Q: The target is a DUF1858 domain-containing protein from Bacillota, with this sequence: MDQIIIASNTSVYELVNKYPQILEIMVDLGFKDIVKPGILQTMGKVMTLEKGAKMKKIAWEEIVNKFEAKGFSIV

The starting antibody Fv, numbered sequentially along each chain, is: VH: EVQLVESGAEVKKPGSSVKVSCMASGGTFSKYTFSWVRQAPGQGLEWMGGILVRYGAKNYAQKFQGRVTITADASTSTVYMELSSLRSEDTAVYYCAREAWTLGGGSIQGAMDVWGQGTTVTVSS VL: QSALTQPASLSGSPGQSITISCSGSSSDLGDDNYVSWYQQHPGKAPKLIIYDVSKRPSGVSDRLSGSKSGTTASLTISGLQAEDEADYYCSSLTKLGKYVFGGGTKLTVL

Folding the sequences together gives this model.
């Protein structure tokens, strides 16, 4: 199955708005704050997966592997 | 389309707790965020907190942190607000409200577009 | 003390325009926040009239308009009518995912 290409500099808000399943991937990776009321529409517009990984101290390779397993290639 | 119907008026003693309910009809419940906003007599609106139902995730105004608990029951499409250690200053109308934006999009963002009729809670000694 | 500052009261005559100001800190009314306005008639629940600074929900008159400059939001009501007599609240959804409200403005149409 072809993978969906997403840019590493796309905001979390845009990613989740376009591909709602990304929210579940992020929660599974430990990004639990993203589902708090109001966070996605505000902080999520300035947050990227790369910035979030740094803040939560999650290895970037873990992010990439999890997304690829769910059909997303991060460029 | 969506209507929010709140529970009836309450009269409470200081030191007790109150739990107000808000039943949503006419829409998908679990994808929405619901907020509680109160208004003391002759005073302005005050946001208390909210819940994103699908995840049970909550956000509270700092003023109410520790005294307010917001919960939801998807099987009955009902949101609850419980306020503990009541004081006379908690006498107010308590509104539930729904944010139109959902996971996967919506046109109205960062605002509460549907409101309940309000529940009057009177705290008197 | 409300997080957002509004005048406590304003008045205008039928047919005139009036502007209600709403000011706050950069954290409460910064560039990344959503600003909304609510109209409340006596004994009624608030009604959303403006969202995302300047957008009107379906069914809201084009006499109502919103704007924002820096940390000050404004609601303008043109062609004042008797039904515009109400309380008006500004609100912001902040980056912490929390709503804050202004203290409200009582608008009287004389």
């Amino acid at each position: 199955m072809d993978q969906i290409i997403i840019a590493s500099n796309t905001s979390v808000y845009e990613l989740v708005n376009k591909y709602p399943q990304i929210l579940e991937i992020m929660v599974d990776l430990g990004f639990k704050d993203i589902v708090k009321p109001g966070i996605l529409q505000t902080m999520g517009k300035v947050m990227t997966l790369e910035k979030g990984a740094k803040m939560k101290k999650i290895a970037w390779e873990e992010i990439v592997n999890k997304f690829e397993a769910k059909g997303f290639s991060i460029v | 389309e969506v209507q929010l119907v709140e529970s009836g008026a309450e009269v409470k003693k200081p030191g007790s707790s109150v739990k107000v309910s808000c039943m949503a009809s006419g829409g998908t419940f679990s994808k929405y965020t619901f907020s509680w906003v109160r208004q003391a007599p002759g005073q302005g609106l005050e946001w208390m907190g909210g819940i994103l139902v699908r995840y049970g995730a909550k956000n509270y105004a700092q003023k109410f942190q520790g005294r307010v608990t917001i919960t939801a029951d998807a099987s009955t499409s009902t949101v609850y607000m419980e306020l503990s250690s009541l004081r006379s200053e908690d006498t107010a109308v308590y509104y539930c409200a729904r944010e139109a934006w959902t996971l996967g999009g919506g046109s109205i963002q960062g605002a509460m577009d549907v409101w309940g009729q309000g529940t009057t809670v009177t705290v008197s000694s | 003390q409300s997080a957002l500052t509004q005048p406590a009261s304003l008045s205008g005559s039928p047919g005139q325009s009036i502007t209600i100001s709403c000011s706050g800190s950069s954290s409460d009314l910064g560039d990344d926040n959503y600003v909304s306005w609510y109209q409340q008639h006596p004994g009624k629940a608030p009604k959303l009239i403006i969202y995302d600074v300047s957008k009107r929900p379906s069914g809201v008159s084009d006499r109502l308009s919103g704007s924002k400059s820096g940390t000050t939001a404004s609601l303008t009501i043109s062609g004042l009518q008797a039904e515009d007599e109400a309380d008006y609240y500004c609100s912001s959804l902040t980056k912490l995912g929390k709503y804050v409200f202004g203290g409200g403005t009582k608008l009287t149409v004389l």

A: All structures and binding changes here are computed predictions, not measurements.

Q: VH Y55, in CDR-H2, lies against target L23, E24 and V35 and hydrogen-bonds to E24. Is the Y55H mutant a weaker or stronger partner?

A: Neither, by prediction, so the starting design remains the parent. Histidine keeps the E24 bond and V35 contact but loses L23, while VH A57 picks up target K36. A smaller polar ring seems adequate here.

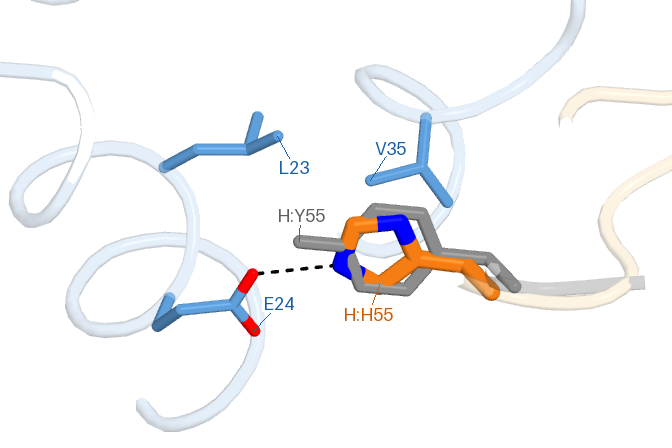
VH Y55H beside target L23, E24 and V35, with the old side chain gray, the new one orange and target residues blue. Only one of the repeated predictions is pictured each time, with dashes for its possible hydrogen bonds; the text follows the consensus of the predictions, so the two can differ.

Q: VH A57, in the same loop, rests on target V35. How does A57I alter the interaction?

A: The predicted interaction is diminished, and alanine stays. The mutant cannot be placed reliably on the target, but a branched side chain may be too bulky this close to V35.

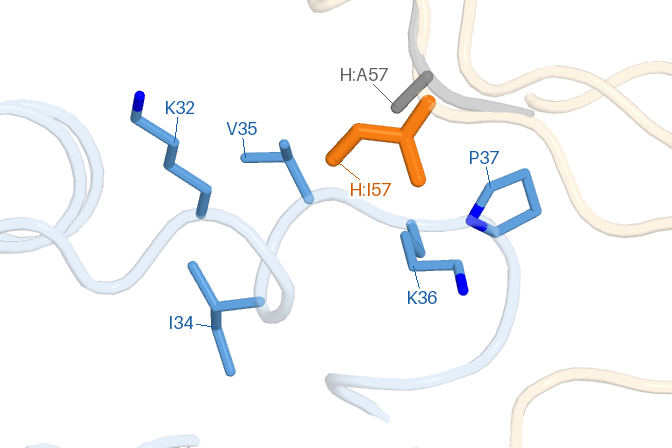
VH A57I, overlaid on the parent's pose, near target K32, I34, V35, K36 and P37.

Q: VL L93, in CDR-L3, contacts target G38 and T42. Is L93A worth pursuing?

A: No, it is predicted to bind worse. No dependable pose emerges; alanine is probably too short to cover the surface that leucine reaches.

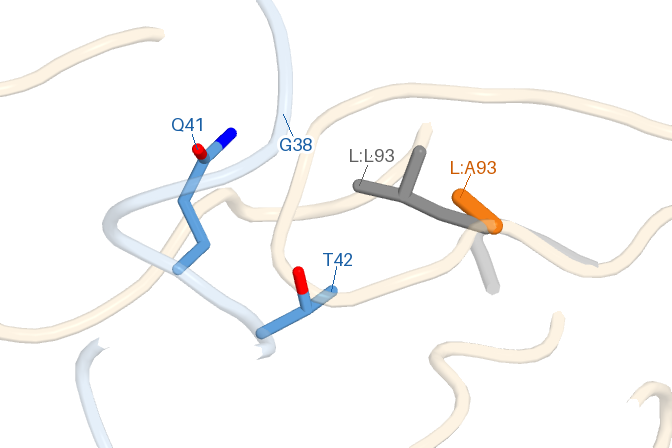
VL L93A, overlaid on the parent's pose, near target G38, Q41 and T42.

Q: VL L96, also in CDR-L3, only grazes target I39. Does L96N make a weaker or stronger partner?

A: Much stronger, the prediction says, and this mutant becomes the parent. Asparagine still just brushes I39, and VH W101 loses its contact with target Y13. These contacts do not explain the gain.

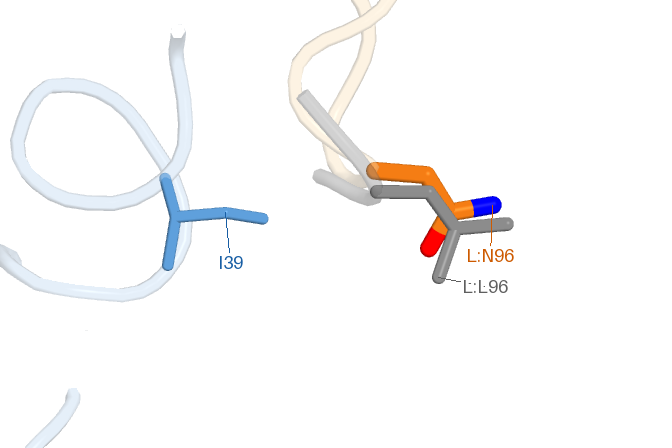
VL L96N beside target I39.

Q: VH G50, in CDR-H2, makes glancing contact with target P37. What does G50R do to the interaction?

A: It is greatly diminished in the model, with no trustworthy pose. Glycine has no side chain, so a long, charged arginine may crowd the space where P37 sits.

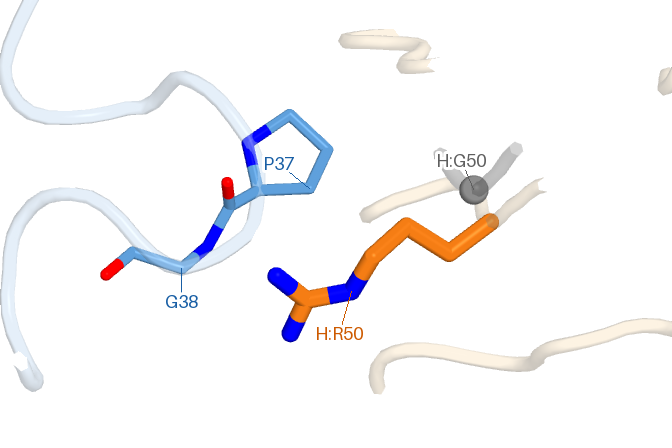
VH G50R beside target P37 and G38.

Q: VH T33, in CDR-H1, presses against that same proline. Is T33K worth taking further?

A: No, predicted binding is far worse. The mutant's placement is uncertain, but lysine's length and charge plausibly suit the nonpolar proline ring less well than compact threonine does.

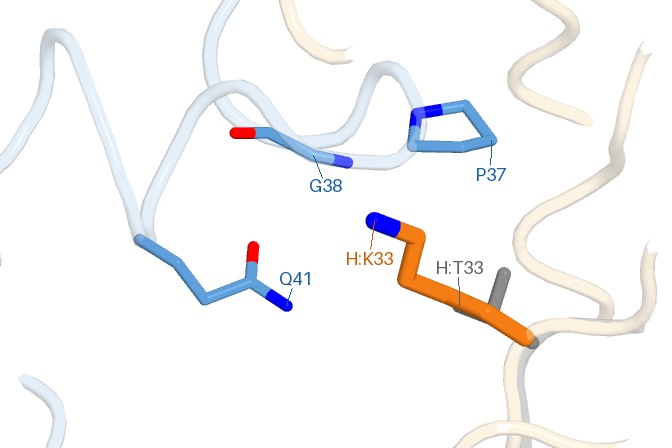
VH T33K, overlaid on the parent's pose, near target P37, G38 and Q41.

Q: VH I51 in CDR-H2 skims target P37, and VL T94 in CDR-L3 skims target T42. Is VH I51W + VL T94Y weaker or stronger?

A: Far weaker, as computed, so neither swap is kept. The antibody sits differently, with VH W51 making no lasting target contact and VL Y94 grazing P37. The large rings may distort the loops, though neither can be blamed alone.

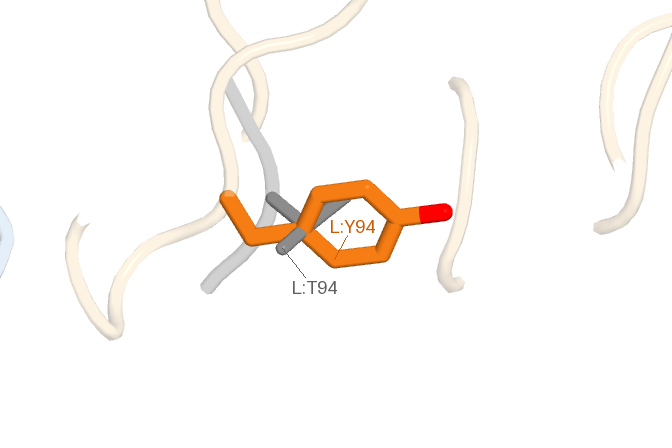
VL T94Y, with the parent overlaid on the mutant's pose and no target residue near enough to draw.

Q: VH T102, in CDR-H3, has no stable target contact. VL Y34, in CDR-L1, hydrogen-bonds to target Y13 and K45 and leans on Q41 and K45. How does VH T102I + VL Y34F change the interaction?

A: The predicted interaction is enhanced, and both swaps enter the parent. VH I102 meets target V16, N17, P20 and L40. VL F34 gives up the hydrogen bonds but lies against target Y13, Q41 and K45. VH Q109 moves its hydrogen bond from target Y13 to N17, and VL L93 gains target Q41. Covering a largely nonpolar patch with isoleucine could explain the gain, but the two swaps' effects cannot be separated.

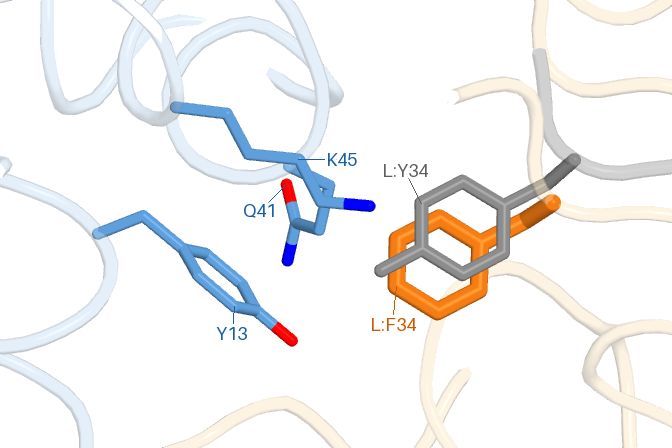
VL Y34F beside target Y13, Q41 and K45.

Q: VL N96 lightly touches target I39. Is N96M worth pursuing?

A: Not for binding, which is predicted to be about unchanged. Methionine also only grazes I39, and VH Q109 regains its bond to target Y13. Since a nonpolar residue matches asparagine, polarity alone is unlikely to explain the earlier gain over leucine.

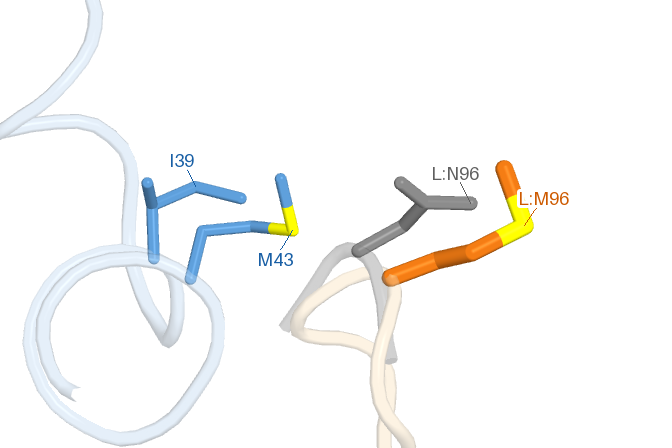
VL N96M beside target I39 and M43.

Q: VH Y55 now contacts target L23, E24, V27 and V35, still hydrogen-bonding to E24. Is Y55W a weaker or stronger partner?

A: Stronger, by prediction, and it becomes the parent. Tryptophan covers the same four residues without the hydrogen bond. Elsewhere, VH Q109 gains target Q41 and VH I102 loses target L40. The broader ring probably fits this mostly hydrophobic patch better, whereas histidine keeps the bond and gains nothing.

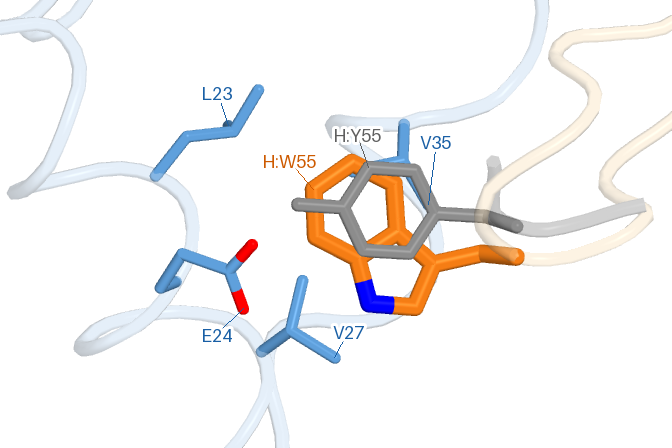
VH Y55W beside target L23, E24, V27 and V35.

Q: Back at VL N96, on the fringe of target I39, how does N96F affect the interaction?

A: It leaves the modelled interaction essentially unaltered, so asparagine stays. Phenylalanine reaches target M43, but that contact apparently adds little.

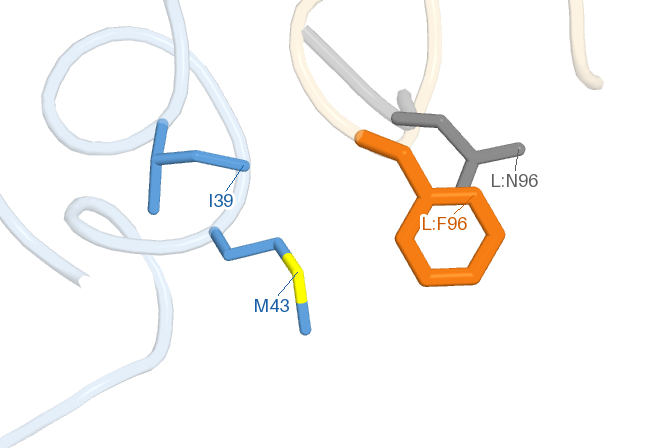
VL N96F beside target I39 and M43.

Q: VH A57 still rests on target V35. Is A57I worth pursuing in the current parent?

A: No, it is expected to bind far worse, again without a reliable pose. The same swap hurting in two backgrounds suggests there is little spare room here.

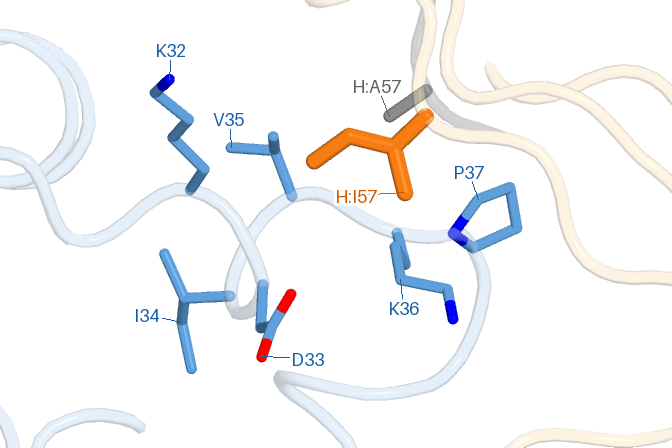
VH A57I, overlaid on the parent's pose, near target K32 through P37.

Q: With VL N96 just brushing target I39, is the N96D mutant weaker or stronger?

A: Apparently neither, as modelled, and the parent stands. Aspartate skims target I39 and M43, so the position seems peripheral enough to accept a negative charge.

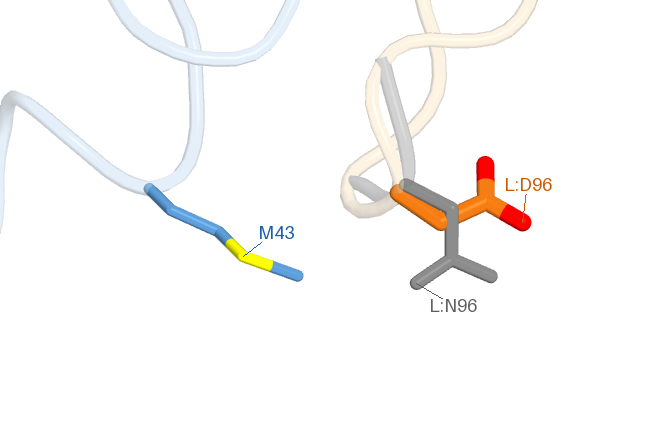
VL N96D beside target M43.

Q: VL G97, in CDR-L3, has faint contacts with target P37, G38, I39 and T42. How does G97P alter the interaction?

A: The computed interaction is diminished. Proline sits more firmly against G38, I39 and T42, while VH Q109 loses target Q41. Its rigid backbone may strain the loop enough to outweigh the closer packing.

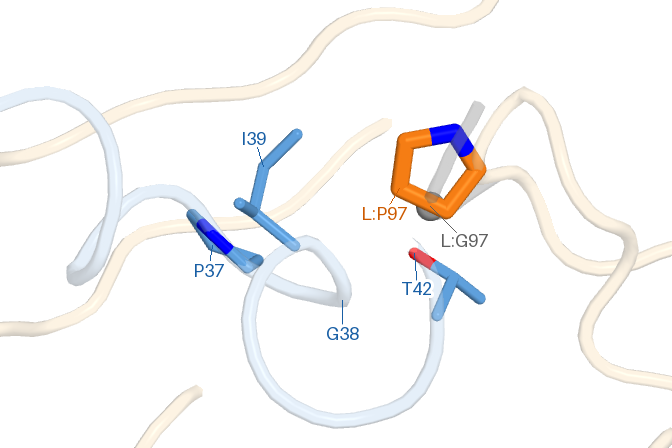
VL G97P beside target P37, G38, I39 and T42.

Q: VH W101, in CDR-H3, lies against target L23 and L40. Is W101T worth following up?

A: Not for binding; the prediction is about the same, and tryptophan stays. Threonine makes no persistent target contact, but the VL G97 backbone gains a hydrogen bond to target T42. Perhaps that compensates, or the large ring contributes less than its size suggests.

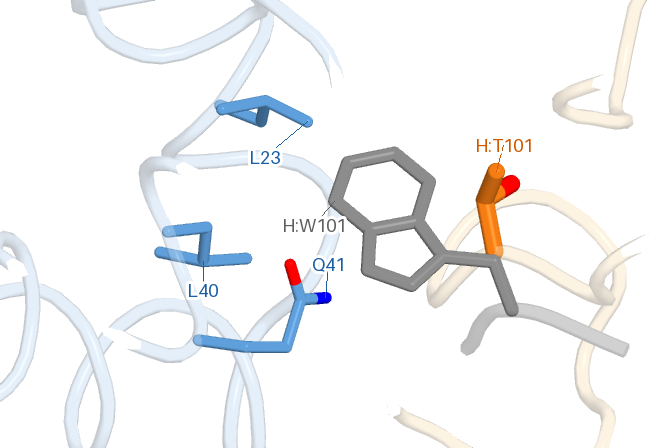
VH W101T beside target L23, L40 and Q41.

Q: VL G97 sits lightly against target P37, G38, I39 and T42. Does G97D give a weaker or stronger partner?

A: Much weaker, by prediction, and no convincing pose is found. Considering proline as well, this spot probably needs glycine's small size or backbone freedom, and burying a charge could cost more still.

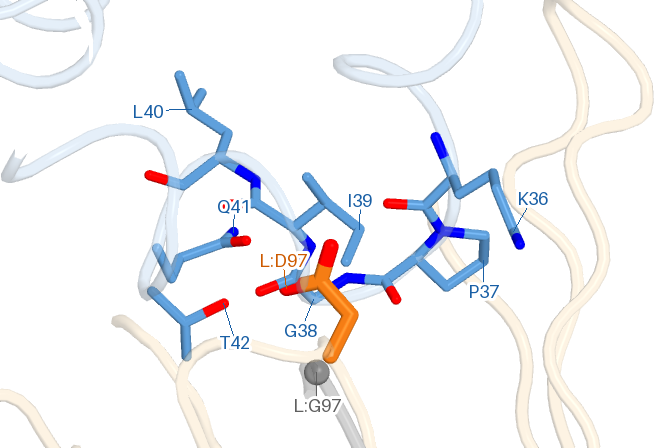
VL G97D, overlaid on the parent's pose, near target K36 through T42.

Q: VH L52, in CDR-H2, contacts target V35 and P37, while VL L93 contacts target G38, Q41 and T42. What does VH L52M + VL L93T do to the interaction?

A: It is sharply diminished in the model, and the pose is unresolved. Both leucines may supply a close-fitting shape. Shortening VL L93 also hurts in L93A, but each swap's share here is unknown.

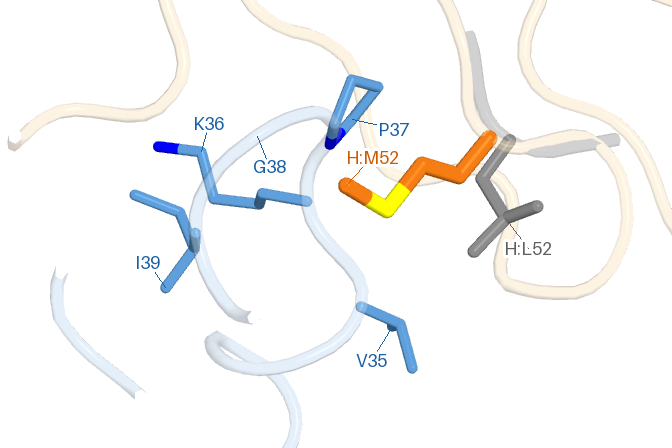
VH L52M, overlaid on the parent's pose, near target V35 through I39.

Q: VH R54, in CDR-H2, forms a salt bridge with target E24. Is R54Y worth pursuing?

A: No, it is predicted to bind far worse. There is no reliable structure to inspect, but neutral tyrosine cannot replace the charge pairing, which is a likely cause.

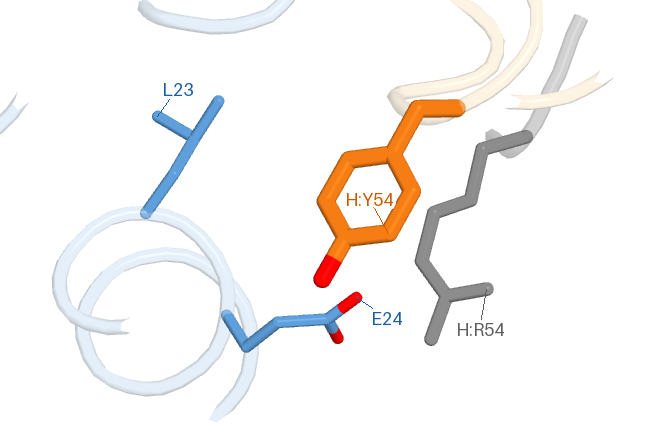
VH R54Y, overlaid on the parent's pose, near target L23 and E24.

Q: Which design comes out best overall?

A: The one carrying VH Y55W + VH T102I + VL Y34F + VL L96N, predicted to bind far better than the start, with a confidently modelled interface. Its sequence is: VH: EVQLVESGAEVKKPGSSVKVSCMASGGTFSKYTFSWVRQAPGQGLEWMGGILVRWGAKNYAQKFQGRVTITADASTSTVYMELSSLRSEDTAVYYCAREAWILGGGSIQGAMDVWGQGTTVTVSS VL: QSALTQPASLSGSPGQSITISCSGSSSDLGDDNFVSWYQQHPGKAPKLIIYDVSKRPSGVSDRLSGSKSGTTASLTISGLQAEDEADYYCSSLTKNGKYVFGGGTKLTVL

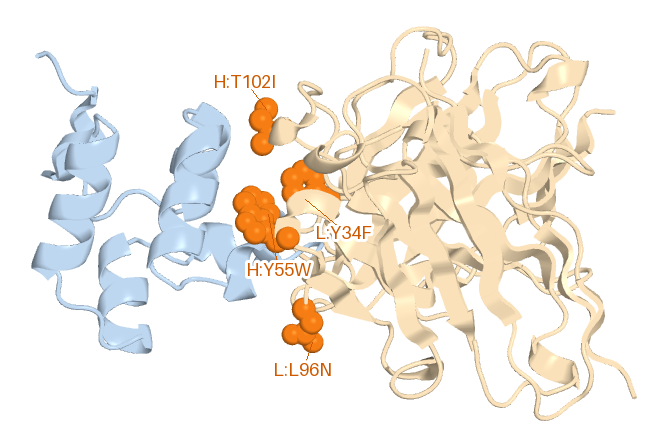
The final complex, with the target pale blue, the binder pale orange and side chains that differ from the start as orange spheres.

Q: What does this target want from a binder?

A: The predictions favor a broad aromatic ring at VH 55 over target L23, V27 and V35, with positively charged VH R54 next to target E24. Around target V35 to T42 they favor a close fit: small residues at VH T33, G50 and A57 and VL G97, and leucines at VL 93 and probably VH 52. They also favor nonpolar VH I102 near target P20 together with aromatic VL F34 against target Y13, Q41 and K45, though only as a pair. VH N59 and Q109 add modelled hydrogen bonds to the target's P37 backbone and N17, but no swap tests them.

There is more freedom at VH 101, where threonine matches tryptophan, and at VL 96, where asparagine beats leucine and methionine, phenylalanine and aspartate each match asparagine. The predictions argue against adding bulk or charge at the small positions facing target V35 to G38, putting proline at VL 97, shortening VL L93, placing large rings at VH 51 and VL 94 together, or giving up the salt bridge to target E24.